Researcher: The site on this target, an Rrf2 family transcriptional regulator from Bacteroidota, mixes charged lysines with prolines and a tyrosine. How does a minibinder accommodate both the charges and the rings?

The target is: MLSQKCKYAIRAILHLATHTGTNEKKNIKVLAGELKIPTPYLGKILQGLVPKNIISSIKGPNGGFFMTEKNLKTPLITIVEAIDGLSFFETCGLGLEECSDTHPCPIHNDFKKIRTFYQNLLVKKTIGKFSVEIKDKEWSLVR

The starting binder is: DNGGYYRWEIERYPYGRVRIIVWYYYRGREYEEEYDLEYDPDDFNGDEEKLQNFLDATAEWYAKMLAKEVQ

Here is the predicted structure of the unmutated complex.
């Protein structure tokens, strides 16, 4: 399951990519207000992703966050890896440390299928591709 | 001059889990909201002052949102 930090990061990045042009910056206070996420919380999340090349920023009073063409080519799984890591996709559904393909728990094979489908969803979508789909279908990331 | 005031309490739980409780008093009425948060403890490198400032700023943001909704 995605953490709250990871869910907010994905929502913010996709919202920014959907509603701004490439290299167009948006102020953190405005972005946070549009998403109804606390500004200090969102600022902390997004600044942590800048060194990982997932999102870009300009510092200062006229600064903000923006998406480069390279940022937009990033798969969603990269955001999940940066924040939560990938251990969920390998973790036992019952929490058994010795659970494996050779020592399966009762739900191992079924749970592995579920994790694989979820992982593939995140691998197949880039930020840019998904933002185009969101805009074209007028889907919402704010409620 | 809004005629109101707010306060909050922050309850910390293991693994970066936090509950923020906000009160707003306005025109003889008291309004209360609760918010659940998660933060990454590693983001603060054990600097308690930075952590407390971050949580207080977050709580204040929620308090201001509650105040706007009431007014």
């Amino acid at each position: 399951m995605l953490s709250q930090k990871c869910k907010y990061a994905i929502r913010a990045i996709l919202h920014l990519a959907t509603h701004t042009g490439t290299n167009e910056k948006k102020n953190i206070k405005v972005l946070a207000g549009e998403l109804k996420i606390p500004t200090p919380y969102l600022g902390k999340i997004l600044q942590g992703l800048v060194p990982k090349n997932i999102i870009s920023s300009i510092k200062g009073p006229n600064g903000g966050f923006f998406m480069t063409e390279k940022n937009l080519k990033t798969p969603l799984i990269t955001i999940v890896e940066a924040i939560d890591g990938l251990s969920f996709f390998e973790t036992c559904g019952l929490g058994l440390e010795e659970c494996s393909d050779t020592h399966p728990c009762p739900i191992h094979n079924d749970f592995k299928k579920i994790r694989t489908f979820y992982q593939n969803l995140l691998v197949k979508k880039t930020i840019g591709k998904f933002s185009v789909e969101i805009k074209d279908k007028e889907w919402s990331l704010v409620r | 001059d809004n005629g109101g005031y707010y306060r909050w309490e922050i309850e910390r739980y293991p693994y970066g889990r936090v509950r923020i409780i906000v009160w707003y008093y306005y025109r003889g009425r008291e309004y209360e909201e609760e918010y659940d948060l998660e933060y990454d403890p590693d983001d603060f490198n054990g600097d308690e002052e930075k952590l407390q400032n971050f949580l207080d700023a977050t709580a204040e943001w929620y308090a201001k949102m509650l105040a706007k909704e009431v007014q």

Modeller: Every structure and binding outcome here is computed, and none is measured. At the start, the binder's third strand makes backbone hydrogen bonds to target Q4 and Y41, a loop meets target K5 and K44, and the helix covers the target's stretch from K36 to Y41. Each variant is compared with the reference, the best design up to that point.

Researcher: What happens with F54→Q and Y62→R in the binder's helix?

Modeller: The pair is predicted to impair binding severely. F54 lies against target P40, Y41 and K44, and Y62 against P38, whereas the variant has no reliable pose. Losing aromatic cover probably hurts, though neither substitution is isolated.

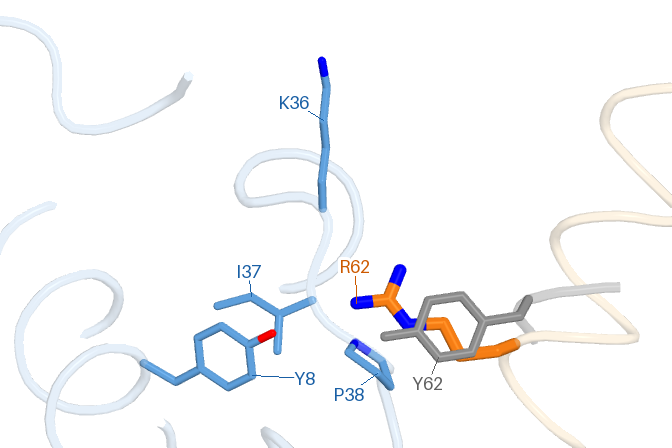
Y62→R is shown near target K36, I37 and P38, with the old side chain gray, the new one orange and target residues blue. In every panel, a dashed line is a polar contact in that particular model; a bond that most other predictions lack is treated as absent in the text.

Researcher: And E32→R in the third strand with T58→N in the helix?

Modeller: This variant is predicted to improve binding and becomes the reference. Position 32 has no lasting target contact either way. T58 touches target P38, while N58 also reaches Y41 and hydrogen bonds to its backbone. Binder D43 loses a backbone hydrogen bond to target K44, and F54 loses touch with P40. The amide's reach may explain the gain, but R32 could contribute.

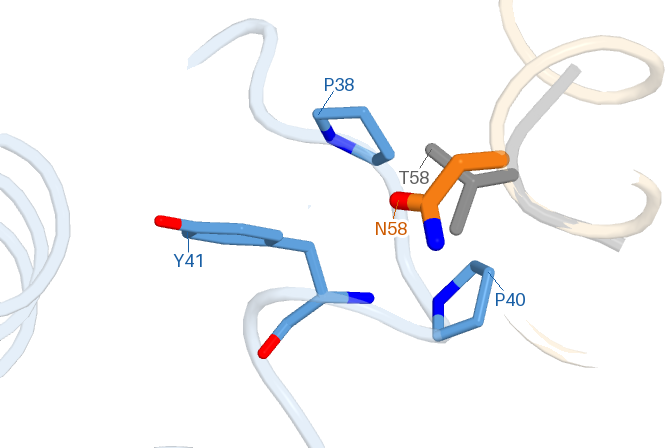
T58→N is shown with target P38, P40 and Y41.

Researcher: What about I10→V in the first strand?

Modeller: Predicted binding is essentially unchanged, so I10 stays. Neither side chain engages the target, and a new contact between binder N58 and target P40 brings no evident benefit.

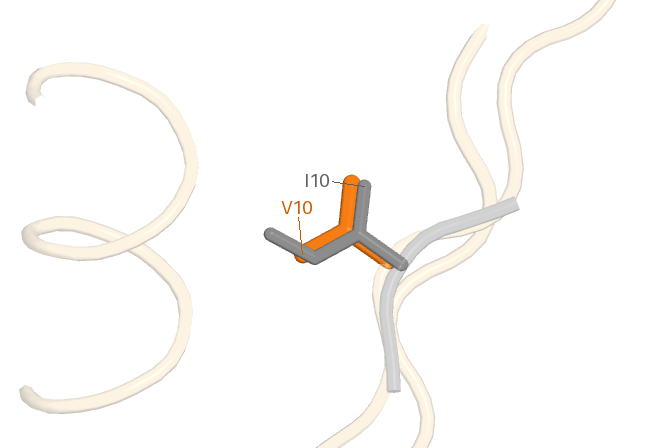
I10→V is shown, with no target residue near enough to draw.

Researcher: How do K50→E and D56→N in the helix fare?

Modeller: Together they are predicted to improve binding, and both join the reference. K50 has no persistent contact, but E50 forms a salt bridge with target K44. Position 56 stays off the interface. Placing a negative charge beside that lysine is the likelier cause, although the two substitutions are not separated.

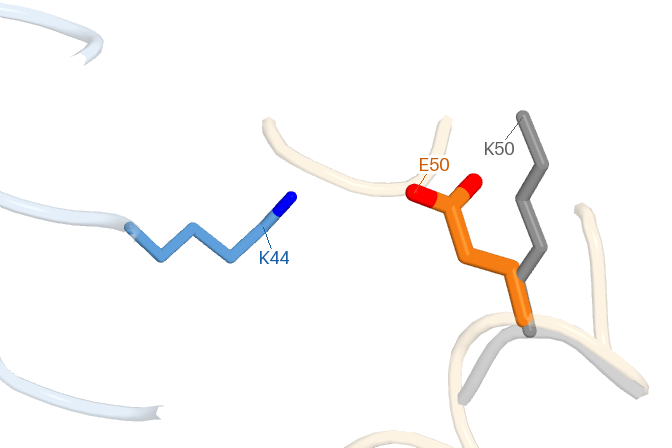
K50→E is shown with target K44.

Researcher: Suppose the loop takes D40→Q and D43→K?

Modeller: That is predicted to impair binding greatly. Both aspartates form salt bridges with target K5, and D43 also rests against K44. The variant finds no dependable pose, plausibly because it removes two negative charges and puts a positive one near the lysines.

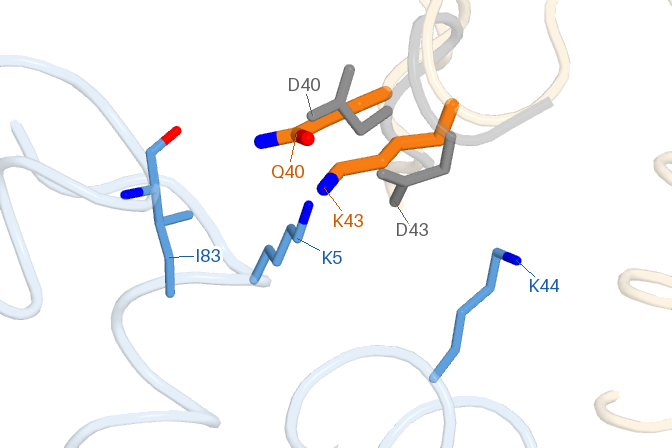
D40→Q and D43→K are shown near target K5, K44 and I83, with the variant laid onto the earlier design's pose.

Researcher: What does G16→A do?

Modeller: It is predicted to improve binding, and A16 is carried forward. This loop position makes no steady target contact before or after, so contacts do not explain the gain. Alanine might restrict the loop's flexibility.

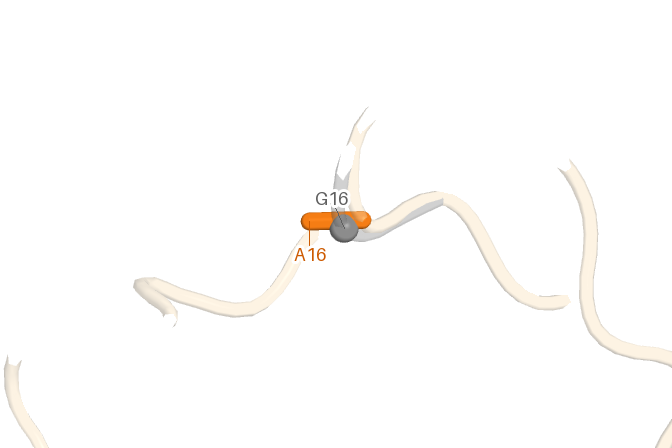
G16→A is shown, with no target residue within drawing range.

Researcher: And D40→P with D43→S?

Modeller: These are predicted to impair binding sharply. P40 of the binder still touches target K5, and S43 still touches K44, but both salt bridges to K5 disappear. Binder W61 also loses contact with target P40. Touching the lysines seems a poor replacement for pairing with their charge, though proline may also distort the loop.

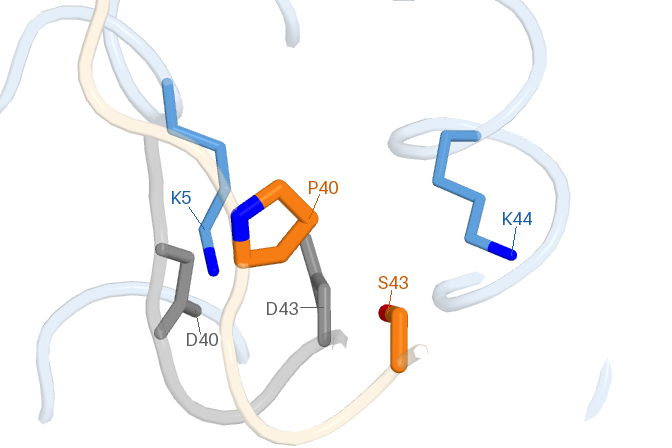
D43→S and D40→P are shown with target K5 and K44.

Researcher: What comes of A16→G with N58→I?

Modeller: The combination is predicted to impair binding heavily. Position 16 remains out of contact. In this reference N58 simply rests on target Y41, without its earlier hydrogen bond. I58 touches P38 and P40 as well, while binder W61 loses P40. Isoleucine may crowd its neighbour, but the variant also undoes the favorable alanine.

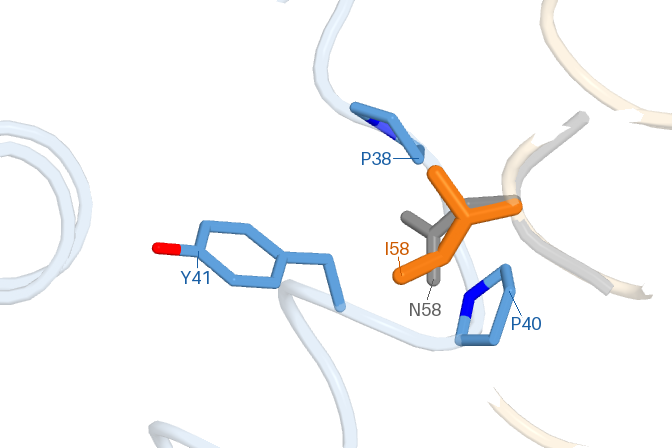
N58→I is shown with target P38, P40 and Y41.

Researcher: How about D43→G with N58→F?

Modeller: They are predicted to impair binding drastically, leaving no credible pose. Glycine removes the carboxylate that pairs with target K5, and phenylalanine puts a large ring where asparagine meets Y41. Either could be responsible.

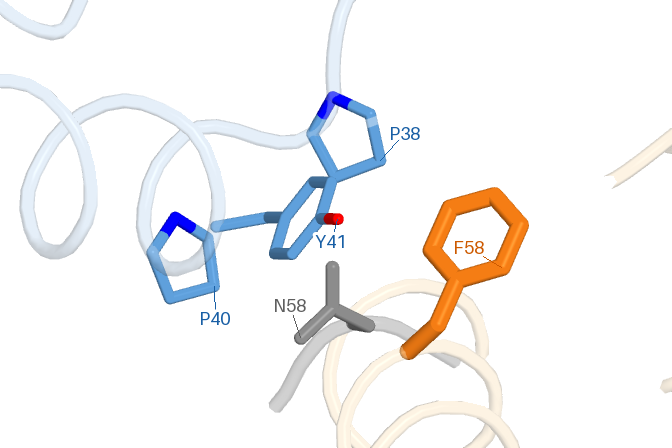
N58→F is shown with target P38, P40 and Y41.

Researcher: What about F44→Y in the binder's loop?

Modeller: That substitution alone is predicted to impair binding greatly. Both rings lie against target K44, so the contacts offer no explanation. The added hydroxyl may lack room or a hydrogen-bond partner.

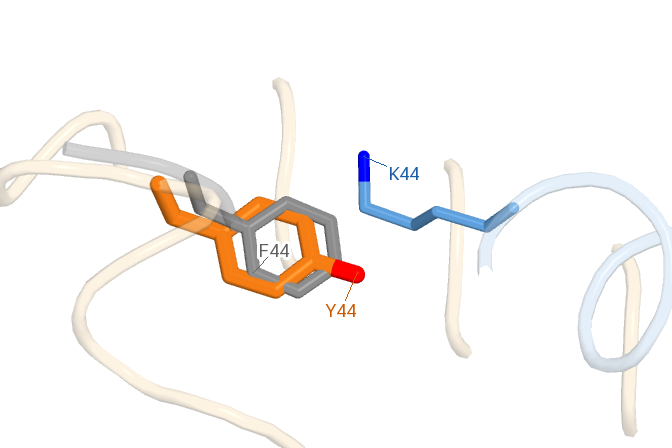
Binder F44→Y is shown with target K44.

Researcher: And F44→E with A57→Y in the helix?

Modeller: The pair is predicted to impair binding by a wide margin. E44 trades ring packing for a salt bridge to target K44, but the bridge from binder E50 is lost. Y57 touches target P40, as alanine does. Binder F54 gains contact with that proline, W61 loses it, and D40 stops packing against target K5. The new bridge seems only to replace an existing one, though the bulky tyrosine may share the blame.

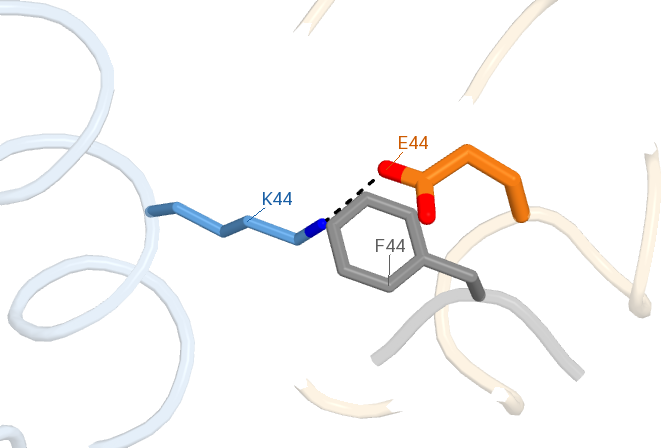
Binder F44→E is shown with target K44.

Researcher: What does N58→V do by itself?

Modeller: It is predicted to impair binding. Valine touches target P38 and P40 instead of Y41, and binder F54 picks up P40. With isoleucine also appearing in a poorer variant, this suggests that asparagine suits the spot better than a branched hydrophobic side chain.

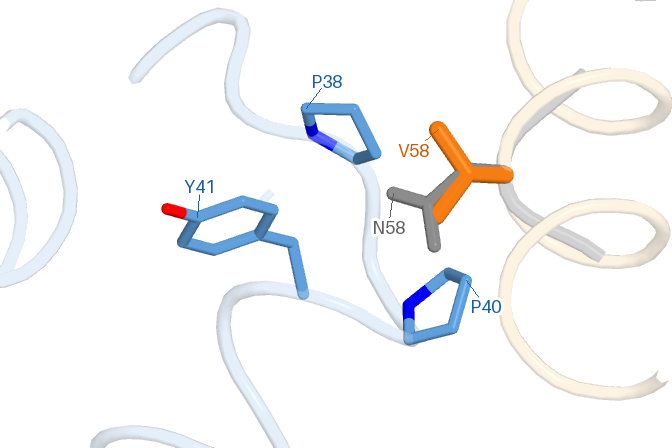
N58→V is shown with target P38, P40 and Y41.

Researcher: And D43→Y?

Modeller: This one is predicted to impair binding substantially. Tyrosine touches target K5 and K44 and hydrogen bonds to K5, but aspartate's salt bridge is gone, as is the one from binder E50 to K44. A neutral hydrogen bond apparently cannot replace the charge, which fits the variants carrying lysine, serine or glycine here.

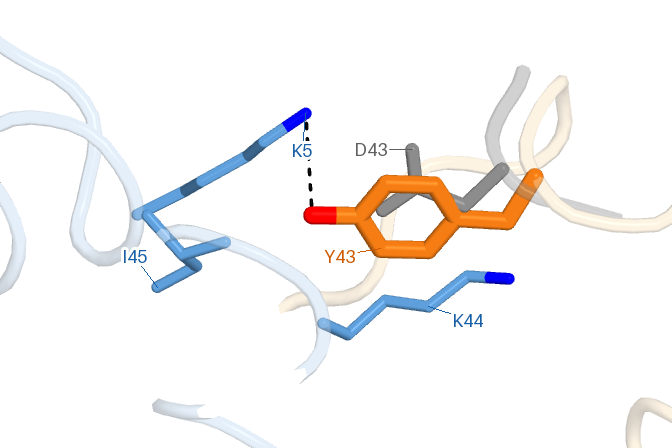
D43→Y is shown with target K5, K44 and I45.

Researcher: What happens with L37→E in the third strand and N58→F?

Modeller: Together they are predicted to impair binding severely. L37 and N58 both lie against target Y41, and the variant has no trustworthy pose. A charge against the ring could be costly, but F58 appears in another variant without a clear pose, so E37 cannot be singled out.

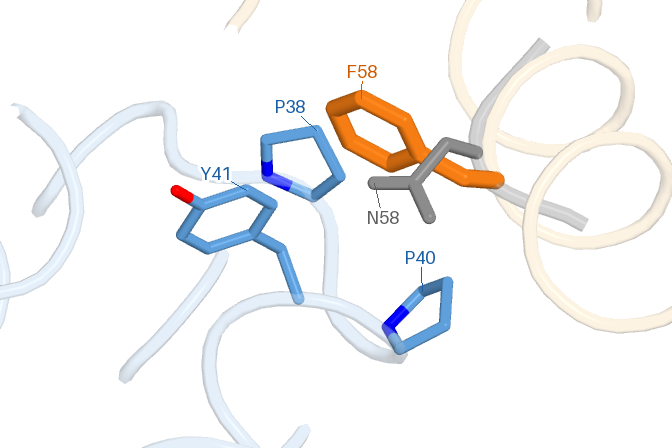
N58→F is shown near target P38, P40 and Y41, with the variant overlaid on the earlier design's pose.

Researcher: How does D36→A in that strand fare with A57→V?

Modeller: The variant is predicted to impair binding strongly. D36 only grazes target Q4, while A36 makes a backbone hydrogen bond to it. V57 keeps alanine's contact with target P40. These contacts do not account for the loss. Valine's low helix propensity or the missing negative charge might.

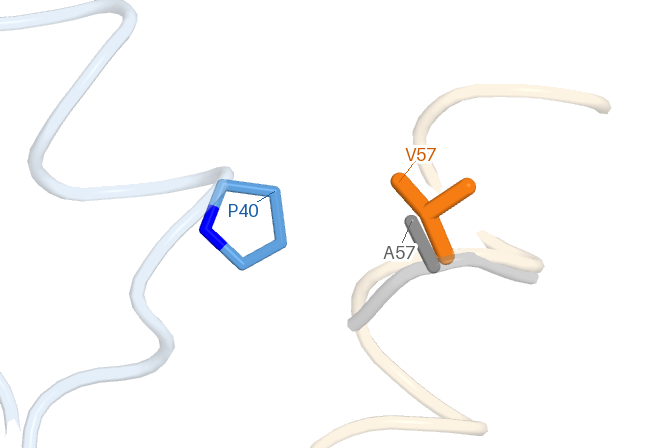
A57→V is shown with target P40.

Researcher: And E38→D, also in that strand?

Modeller: The shorter acid is predicted to impair binding. Both residues touch target Q4 and make backbone hydrogen bonds to Q4 and Y41. Glutamate's side chain also bonds to the backbone of Q4, whereas aspartate's bonds to Y41. The charge is the same, so reach probably matters.

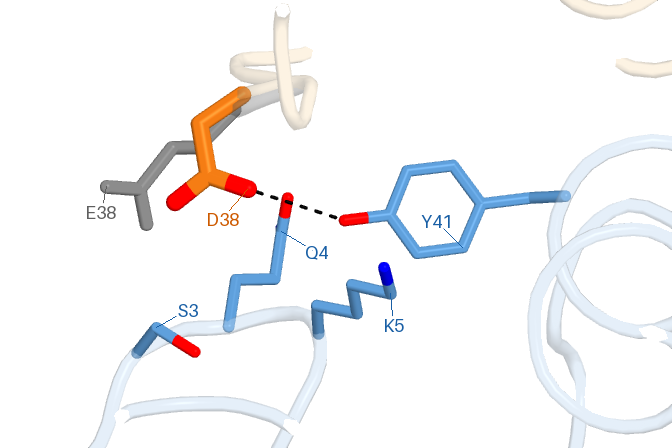
E38→D is shown with target S3, Q4, K5 and Y41.

Researcher: What about A57→L?

Modeller: It is predicted to leave binding about the same, so alanine stays. Both touch target P40. Size alone therefore seems unlikely to explain the poorer variants carrying valine or tyrosine here.

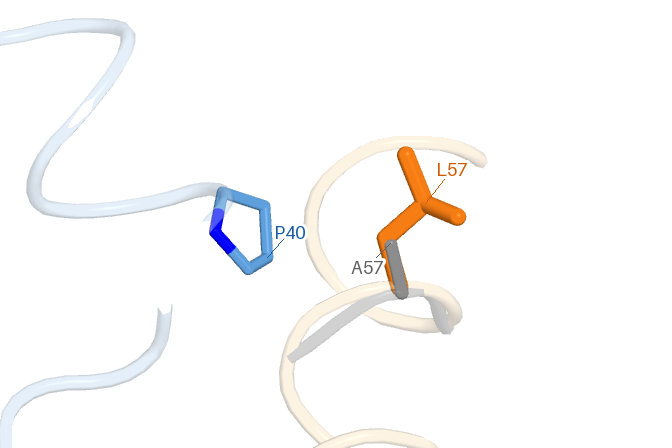
A57→L is shown with target P40.

Researcher: Which design is best overall?

Modeller: The one carrying G16→A, E32→R, K50→E, D56→N and T58→N. It has a confidently modelled interface and is predicted to improve binding greatly over the start.

Its sequence is: DNGGYYRWEIERYPYARVRIIVWYYYRGREYREEYDLEYDPDDFNGDEEELQNFLNANAEWYAKMLAKEVQ

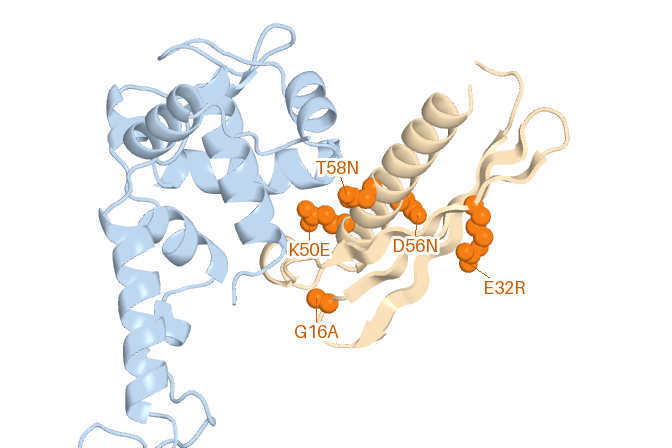
The final complex is shown with the target pale blue, the binder pale orange and the side chains that differ from the start as orange spheres.

Researcher: What does this target want from a binder?

Modeller: The predictions favor acidic side chains facing the lysines, with binder D40 and D43 at target K5 and binder E50 at target K44. They favor glutamate at binder position 38, long enough to reach the backbone of target Q4, and phenylalanine at binder position 44 against target K44.

Binder L37, F54 and N58 surround target Y41, while W61 and Y62 cover the region around P38. W61 also hydrogen bonds to target T39, though it is never varied. Binder position 57 accepts alanine or leucine against target P40, and alanine is favored over glycine at position 16, away from the interface.

The predictions argue against removing the loop's acids, adding a hydroxyl to F44, shortening E38 or making position 58 hydrophobic. With less certainty, they also discourage replacing the helix's F54 and Y62 with polar residues. An extra contact or hydrogen bond is no guarantee of better predicted binding.